Mutations in a helical minibinder against a DUF3718 domain

The surface covered by the binder was a patch of strands bearing aromatic and aliphatic side chains and a lysine, bordered by loops rich in aspartate. It belonged to a DUF3718 domain-containing protein from Gammaproteobacteria, and the 83-residue minibinder laid two helices across it. All structures and binding outcomes here were predicted, not measured.

Target sequence: MKYLLTAALMAASVSAQAAETIDCGEVALKTVYVQADREDGSFHANKMLLLMGAGKNAACSDITFAYLENNDDAYDSTLSMAISAYMAGKKLRVVVEDAPAQADAKRIAWVNFGIRD

Starting binder: SAAEEELQRLIRFLNGSIDDLKMFLEAAVEEAKDIQKLAEQGKGEEAAEALRRLGRRLVRVVREIMKRIIDKIIDIGTFIINN

Computed backbone of the complex, before any changes:
Amino acid sequence: MKYLLTAALMAASVSAQAAETIDCGEVALKTVYVQADREDGSFHANKMLLLMGAGKNAACSDITFAYLENNDDAYDSTLSMAISAYMAGKKLRVVVEDAPAQADAKRIAWVNFGIRD
Amino acid sequence: SAAEEELQRLIRFLNGSIDDLKMFLEAAVEEAKDIQKLAEQGKGEEAAEALRRLGRRLVRVVREIMKRIIDKIIDIGTFIINN
Repeated sequence: MKYLLTAALMAASVSAQAAETIDCGEVALKTVYVQADREDGSFHANKMLLLMGAGKNAACSDITFAYLENNDDAYDSTLSMAISAYMAGKKLRVVVEDAPAQADAKRIAWVNFGIRD
Repeated sequence: SAAEEELQRLIRFLNGSIDDLKMFLEAAVEEAKDIQKLAEQGKGEEAAEALRRLGRRLVRVVREIMKRIIDKIIDIGTFIINN
């Protein structure tokens, strides 16, 4: 009993330390939403959301959006890159946190433009 | 009154939930258009799998939104009865 409980806790800890990010790939952004700091309880309030289109990897087939909260230190930088990609018609690589989806979205870990030769 | 203020909070919450649903359904329509293109390109099996995934995500999101609404109604109802 004691060792089975200990093993279960260690197994749960190892599972919680699985890969922290999921690579959604270089995606075409169909649009970019910016939600203000609304007080009405909107589920998607207080964040930007990237609507991922063509190029999205199967690993991200369980979500529509990638998001980042308005108060994240990387918010302005990430939004600027998303706007640049959207307006230029260029794909943006989106990497999200490996966590359960919330309202069809996962939290952005980072974004980058395609690597040039 | 306190009850009136809580009912106004509920109205705002419902309007926010409507906005969430509109945003999600807008995105779902765009995904459905992409799925239609797959089918037109002769990729019927890929389109069918994409449609099944979209359907599962639709059910999940609606369930999440409904749970938040029900929980909010219960919270406000409990407050009004107790005050």

At the start, helix 1 set binder M23 against target Y33, H44, L49 and F65, with acidic side chains on either side reaching target R38, S42 and K30. Helix 2 mainly met the loops around target D62 and D104. Every mutation was made in the binder, on the running best.

1. Logged G16Y with E30W, both in helix 1. Predicted affinity for the target: worsened. Binder G16 had sat at the edge of target R38, D40 and S42, and binder E30 had formed a salt bridge with target K30. The variant could not be placed reliably, so crowding at the loop and loss of the charge pair both remained possible causes.

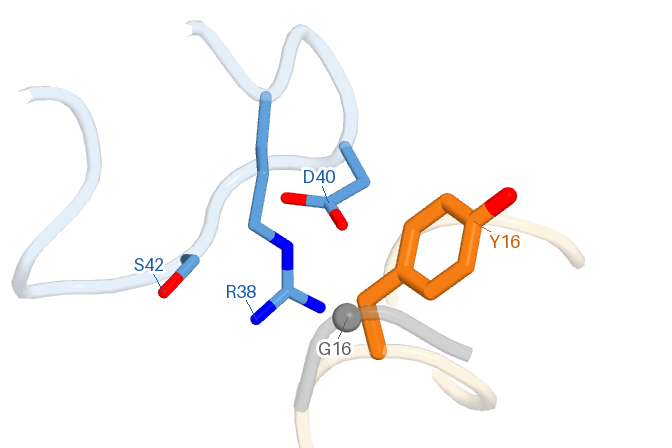
G16Y near target R38, D40 and S42, with the old side chain in gray, the new one in orange and target residues in blue. Dashes in these pictures mark polar contacts in a single prediction; some don't hold up in repeat predictions, and the text doesn't count them.

2. The G16Q, F24K variant was compared with the running best, and its predicted binding was judged worse. Binder F24, in helix 1, had rested against target D104, but no dependable pose showed whether lysine could pair there. This second loss involving binder G16 suggested little room for a side chain, though neither design isolated that position.

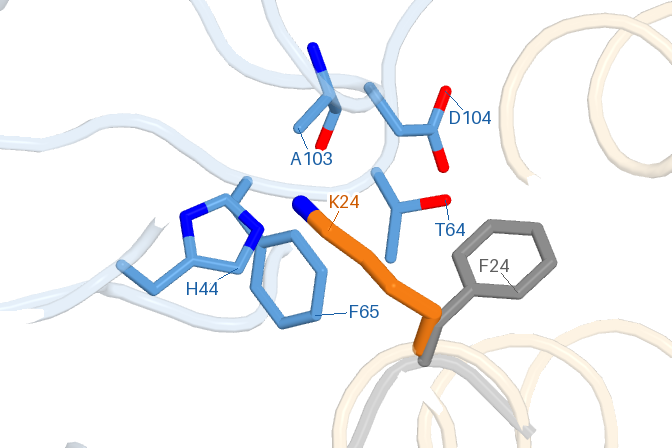
F24K, overlaid on the earlier design's pose, with target H44, T64, F65, A103 and D104.

3. The computed binding outcome for E64R in helix 2, relative to the running best, was a wash. A hydrogen bond to the backbone of target A103 gave way to packing on that residue, and binder R57 lost its salt bridge to target D104. Neither polar contact appeared essential.

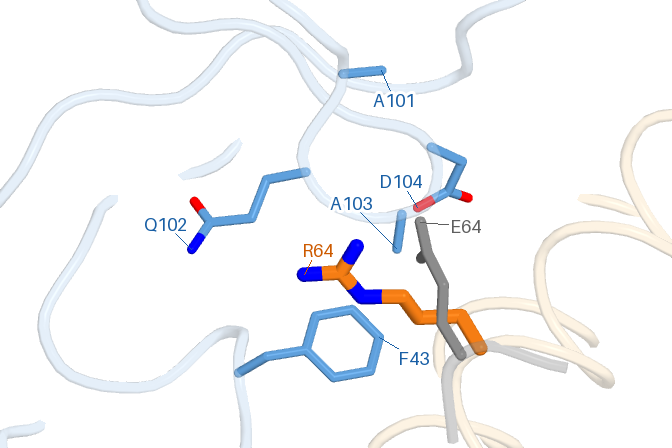
E64R with target F43 and the A101 to D104 loop.

4. Logged R53M with R57Y, both in helix 2. Modelled affinity: worsened. Binder R53 had only grazed target S61, whereas binder R57 had lain along target D62 and I63, hydrogen-bonded to T64 and paired with D104. The variant's placement was uncertain. Losing the better-connected arginine beside these acidic loops seemed the likelier cause, but the two mutations were not separated.

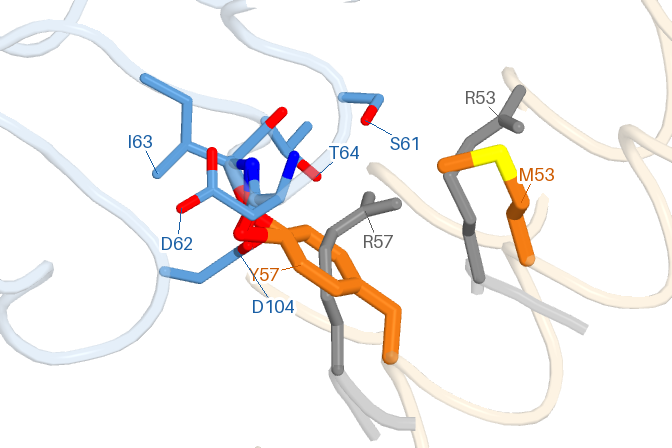
R57Y and R53M with target S61, D62, I63, T64 and D104.

5. The E64A variant was set against the running best, and its expected binding was judged equivalent. Alanine gave up the hydrogen bond to the target A103 backbone and only brushed target F43. With charge reversal and truncation both tolerated, binder position 64 seemed to contribute little.

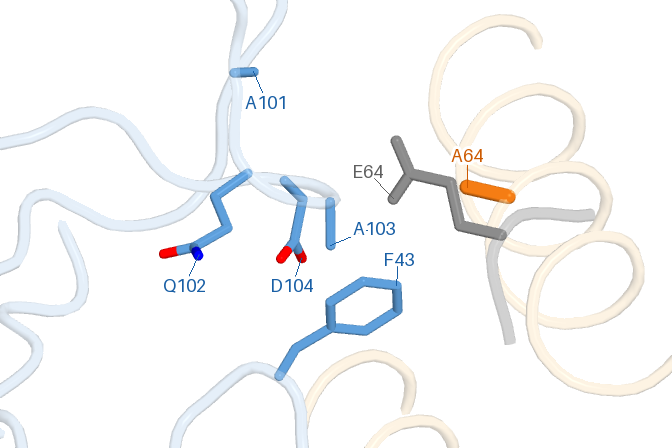
E64A with target F43, Q102, A103 and D104.

6. For E26R in helix 1 with V61N in helix 2, the predicted binding outcome was a draw. Binder position 26 lost its hydrogen bond to target Y33, while N61 stayed against target D104 and added a hydrogen bond to it. Binder F24 also gained contact with target A103, and binder A27 left target F65. These exchanges may have cancelled out.

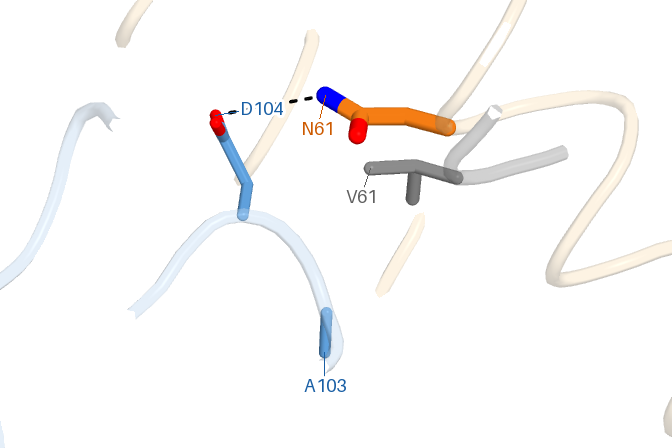
V61N beside target A103 and D104.

7. Logged R53L. Computed affinity: maintained. Leucine, like arginine, only skimmed target S61. The charge at binder position 53 thus looked dispensable, which supported the suspicion that R57Y had been the costly mutation in design 4.

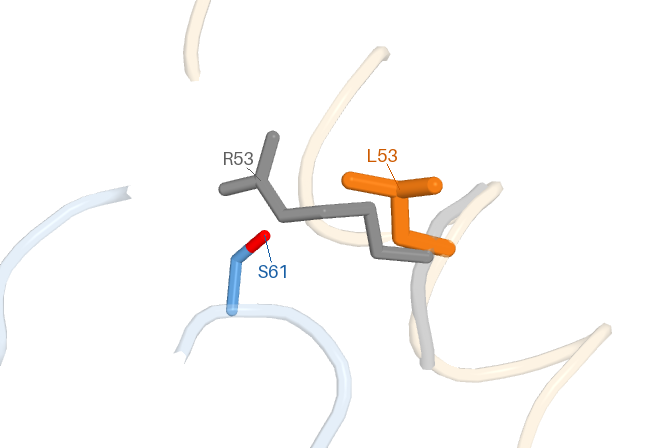
R53L beside target S61.

8. The R12K, R68T variant was weighed against the running best, and its modelled binding came out about the same. In helix 1, K12 sat more closely against target D40 than arginine had. In helix 2, the shorter T68 still touched target F43 but lost a hydrogen bond to the target G41 backbone. The starting design remained the running best.

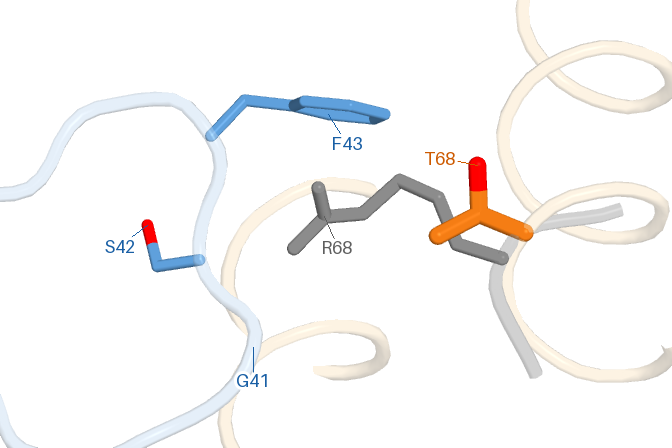
R68T with target G41, S42 and F43.

9. The predicted binding outcome for F24S with A32L, both in helix 1, was a gain, and both were carried forward. Serine replaced a ring lying against target D104 with a hydrogen bond, plausibly a better match for a carboxylate. Binder E64 settled against target A103, while binder R57 lost its salt bridge to D104. Binder position 32 had no lasting target contact before or after, though leucine could have acted through the fold.

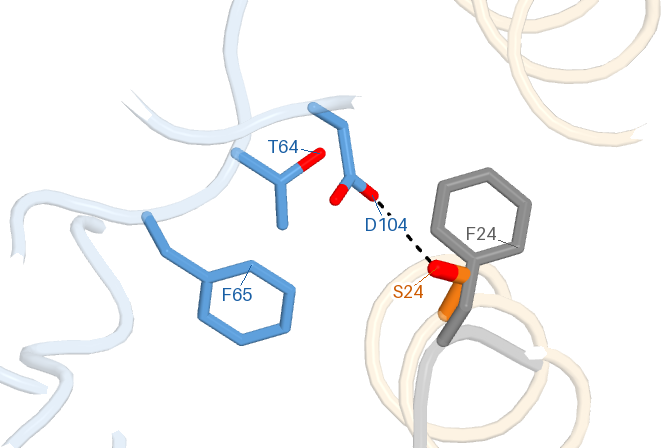
F24S with target T64, F65 and D104.

10. Logged F13K in helix 1. Predicted affinity: improved, and the mutation was kept. Phenylalanine had leaned on target G41, while lysine only skirted D40 and G41. Binder G16 gained a backbone-to-backbone hydrogen bond with target D40, and binder D19 no longer pressed on target R38 or sat near the like charge of D40. Binder D20 shifted its packing from target F43 to H44, and binder S24 closed on target D104. A flexible, positive side chain may have let the acidic loop seat better.

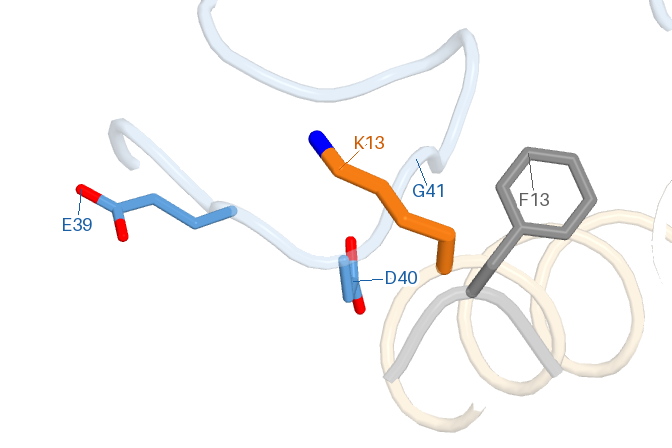
F13K beside target E39, D40 and G41.

11. The E30D, K67S variant was compared with the running best. Its computed binding was judged better, and both mutations were retained. Binder E30 had by then drifted to the fringe of target K30, and the shorter aspartate restored the salt bridge. Binder I65 also came to rest on target A103. Position 67 in helix 2 stayed off the target, so the charge pair was the more direct explanation, though it was not tested alone.

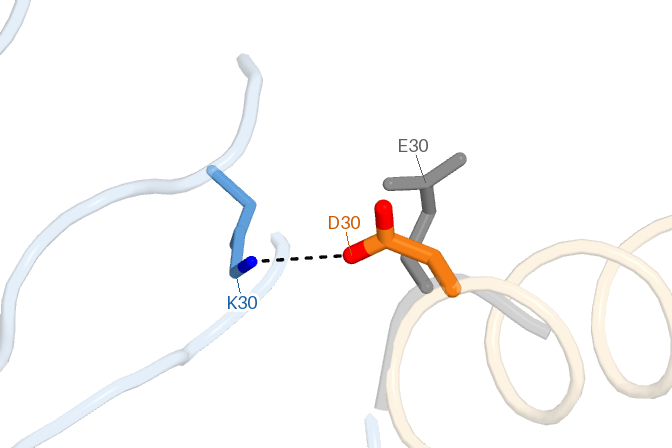
Binder E30D beside target K30.

12. For V29Q with Q36A, the modelled binding outcome was neither gain nor loss, and the pair was not kept. Neither helix 1 position held a contact with the target before or after. Binder R53 picked up packing against target A58, with no evident benefit.

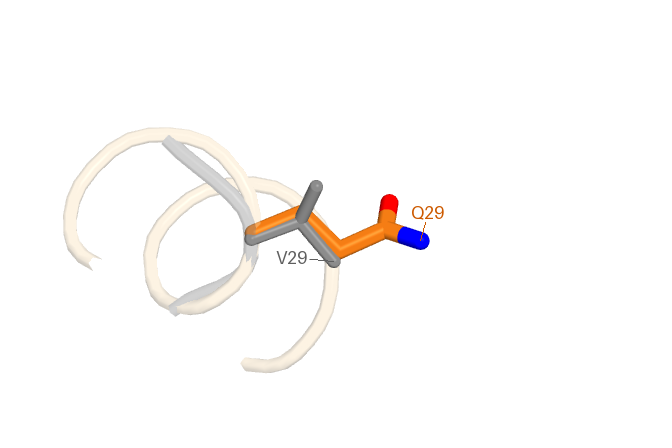
V29Q, with no target residue near enough to draw.

13. Logged Q8E and K22R in helix 1 with R60E in helix 2. Expected affinity: improved, and all three were carried forward. Binder R60 had been only marginally in touch with target D62, and none of the new side chains engaged the target consistently. Binder A27 even lost its packing against target L51 and F65. The contacts did not explain this gain.

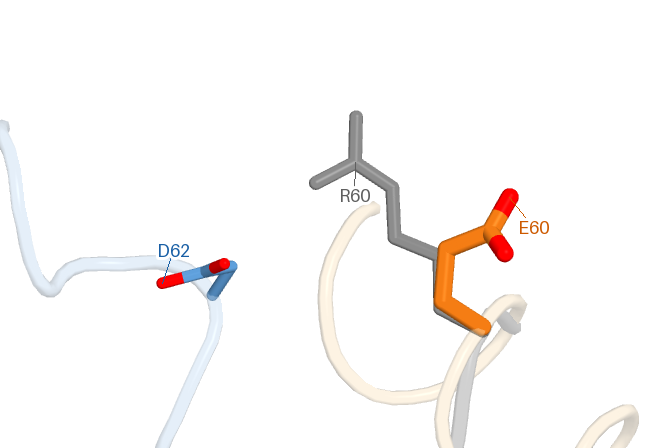
R60E near target D62.

14. The D34Y variant was assessed against the running best, and its predicted binding was judged worse. Binder D34, in helix 1, had formed a salt bridge with target K30, whereas tyrosine found no stable partner. This single mutation suggested that the target lysine was better served by two acids than by binder D30 alone.

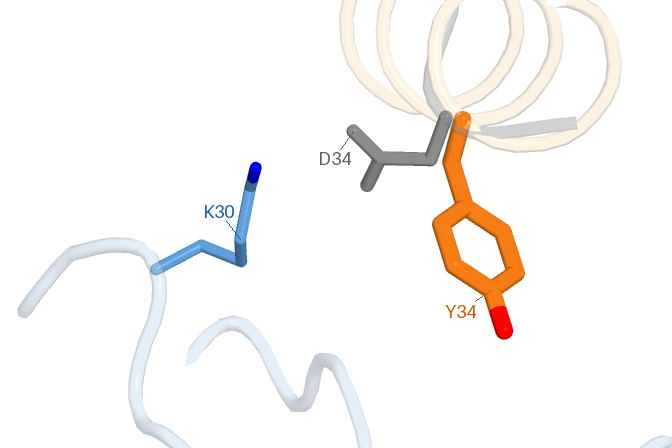
D34Y near target K30.

15. The computed binding outcome for D34E with K72T was a loss. Glutamate preserved the salt bridge to target K30, but threonine in helix 2 gave up the lysine's hydrogen bond to the target G41 backbone. New contacts from binder R12 to target E39 and D40 did not compensate. The lost reach of binder K72 was a plausible cause, although the longer acid could also have fitted less well.

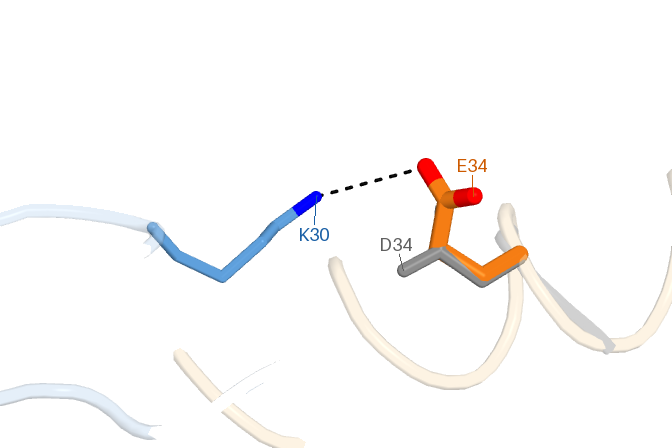
D34E near target K30.

16. Logged M23N with S24P. Predicted affinity: sharply worsened. Binder M23 had nestled among target Y33, H44, L49 and F65, and binder S24 had hydrogen-bonded to target D104. No trustworthy pose emerged. Asparagine is short and polar for such a largely hydrophobic site, and proline lacks the hydroxyl and tends to break a helix, so either could have done the damage.

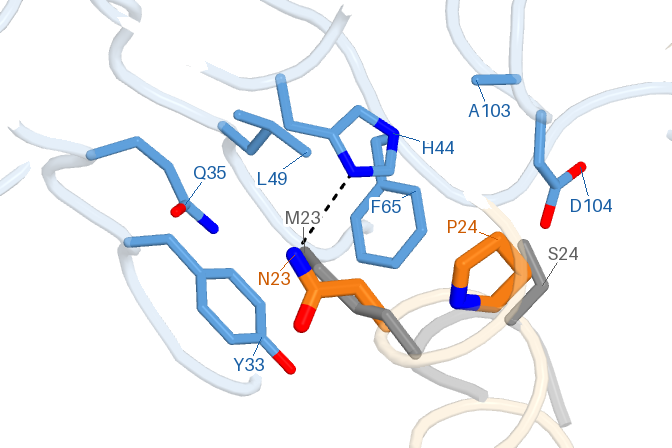
M23N and S24P with target Y33, H44, L49, F65 and D104.

17. The D19E, V61K variant was compared with the running best, and its modelled binding was judged far worse. In helix 1, E19 kept the charge but lost the salt bridge to target R38. In helix 2, K61 lay against target I63 and D104, hydrogen-bonded to T64 and paired with D104, while binder R57 gained contact with target S61. The lost R38 pairing or the cost of confining a lysine may have outweighed these additions.

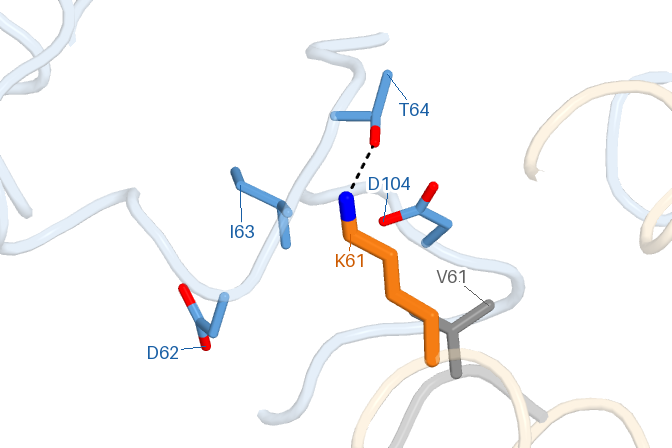
V61K with target D62, I63, T64 and D104.

Design 13 was the best overall, carrying Q8E, F13K, K22R, F24S, E30D, A32L, R60E and K67S. Its predicted binding was far better than that of the starting design, and its interface was modelled with confidence.

Final binder: SAAEEELERLIRKLNGSIDDLRMSLEAAVDELKDIQKLAEQGKGEEAAEALRRLGRRLVEVVREIMSRIIDKIIDIGTFIINN

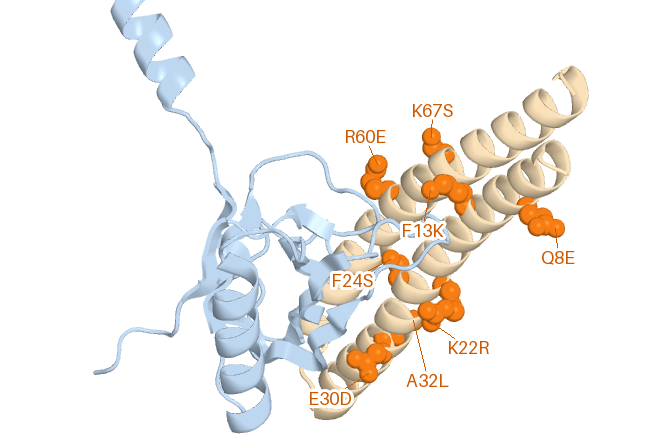
The whole final complex, with the target in pale blue, the binder in pale orange and side chains that differ from the start as orange spheres.

The predictions favored a hydrophobic anchor surrounded by well-placed polar groups. On helix 1, that meant binder M23 against target Y33, H44, L49 and F65, with a small hydrogen-bonding residue, S24, facing target D104. Aspartates lay on either side: binder D19 at target R38, D20 at target S42 to H44, and D30 and D34 at target K30. Beside the target D40 loop, lysine was preferred to phenylalanine at binder position 13, and glycine remained at 16. On helix 2, the best design kept long basic side chains, R57 along target S61 to T64 and K72 at target G41, with binder V61 and I65 against target D104 and A103. Binder positions 53 and 64 tolerated substitution.

The predictions disfavored tyrosine in place of the acid at binder position 34. With less certainty, because these mutations came in pairs, they also argued against large side chains at 16, tryptophan at 30, a polar residue at 23, proline or lysine at 24, longer acids at 19 or 34, lysine at 61, and removal of R57 or K72. Added contacts alone did not ensure better predicted binding.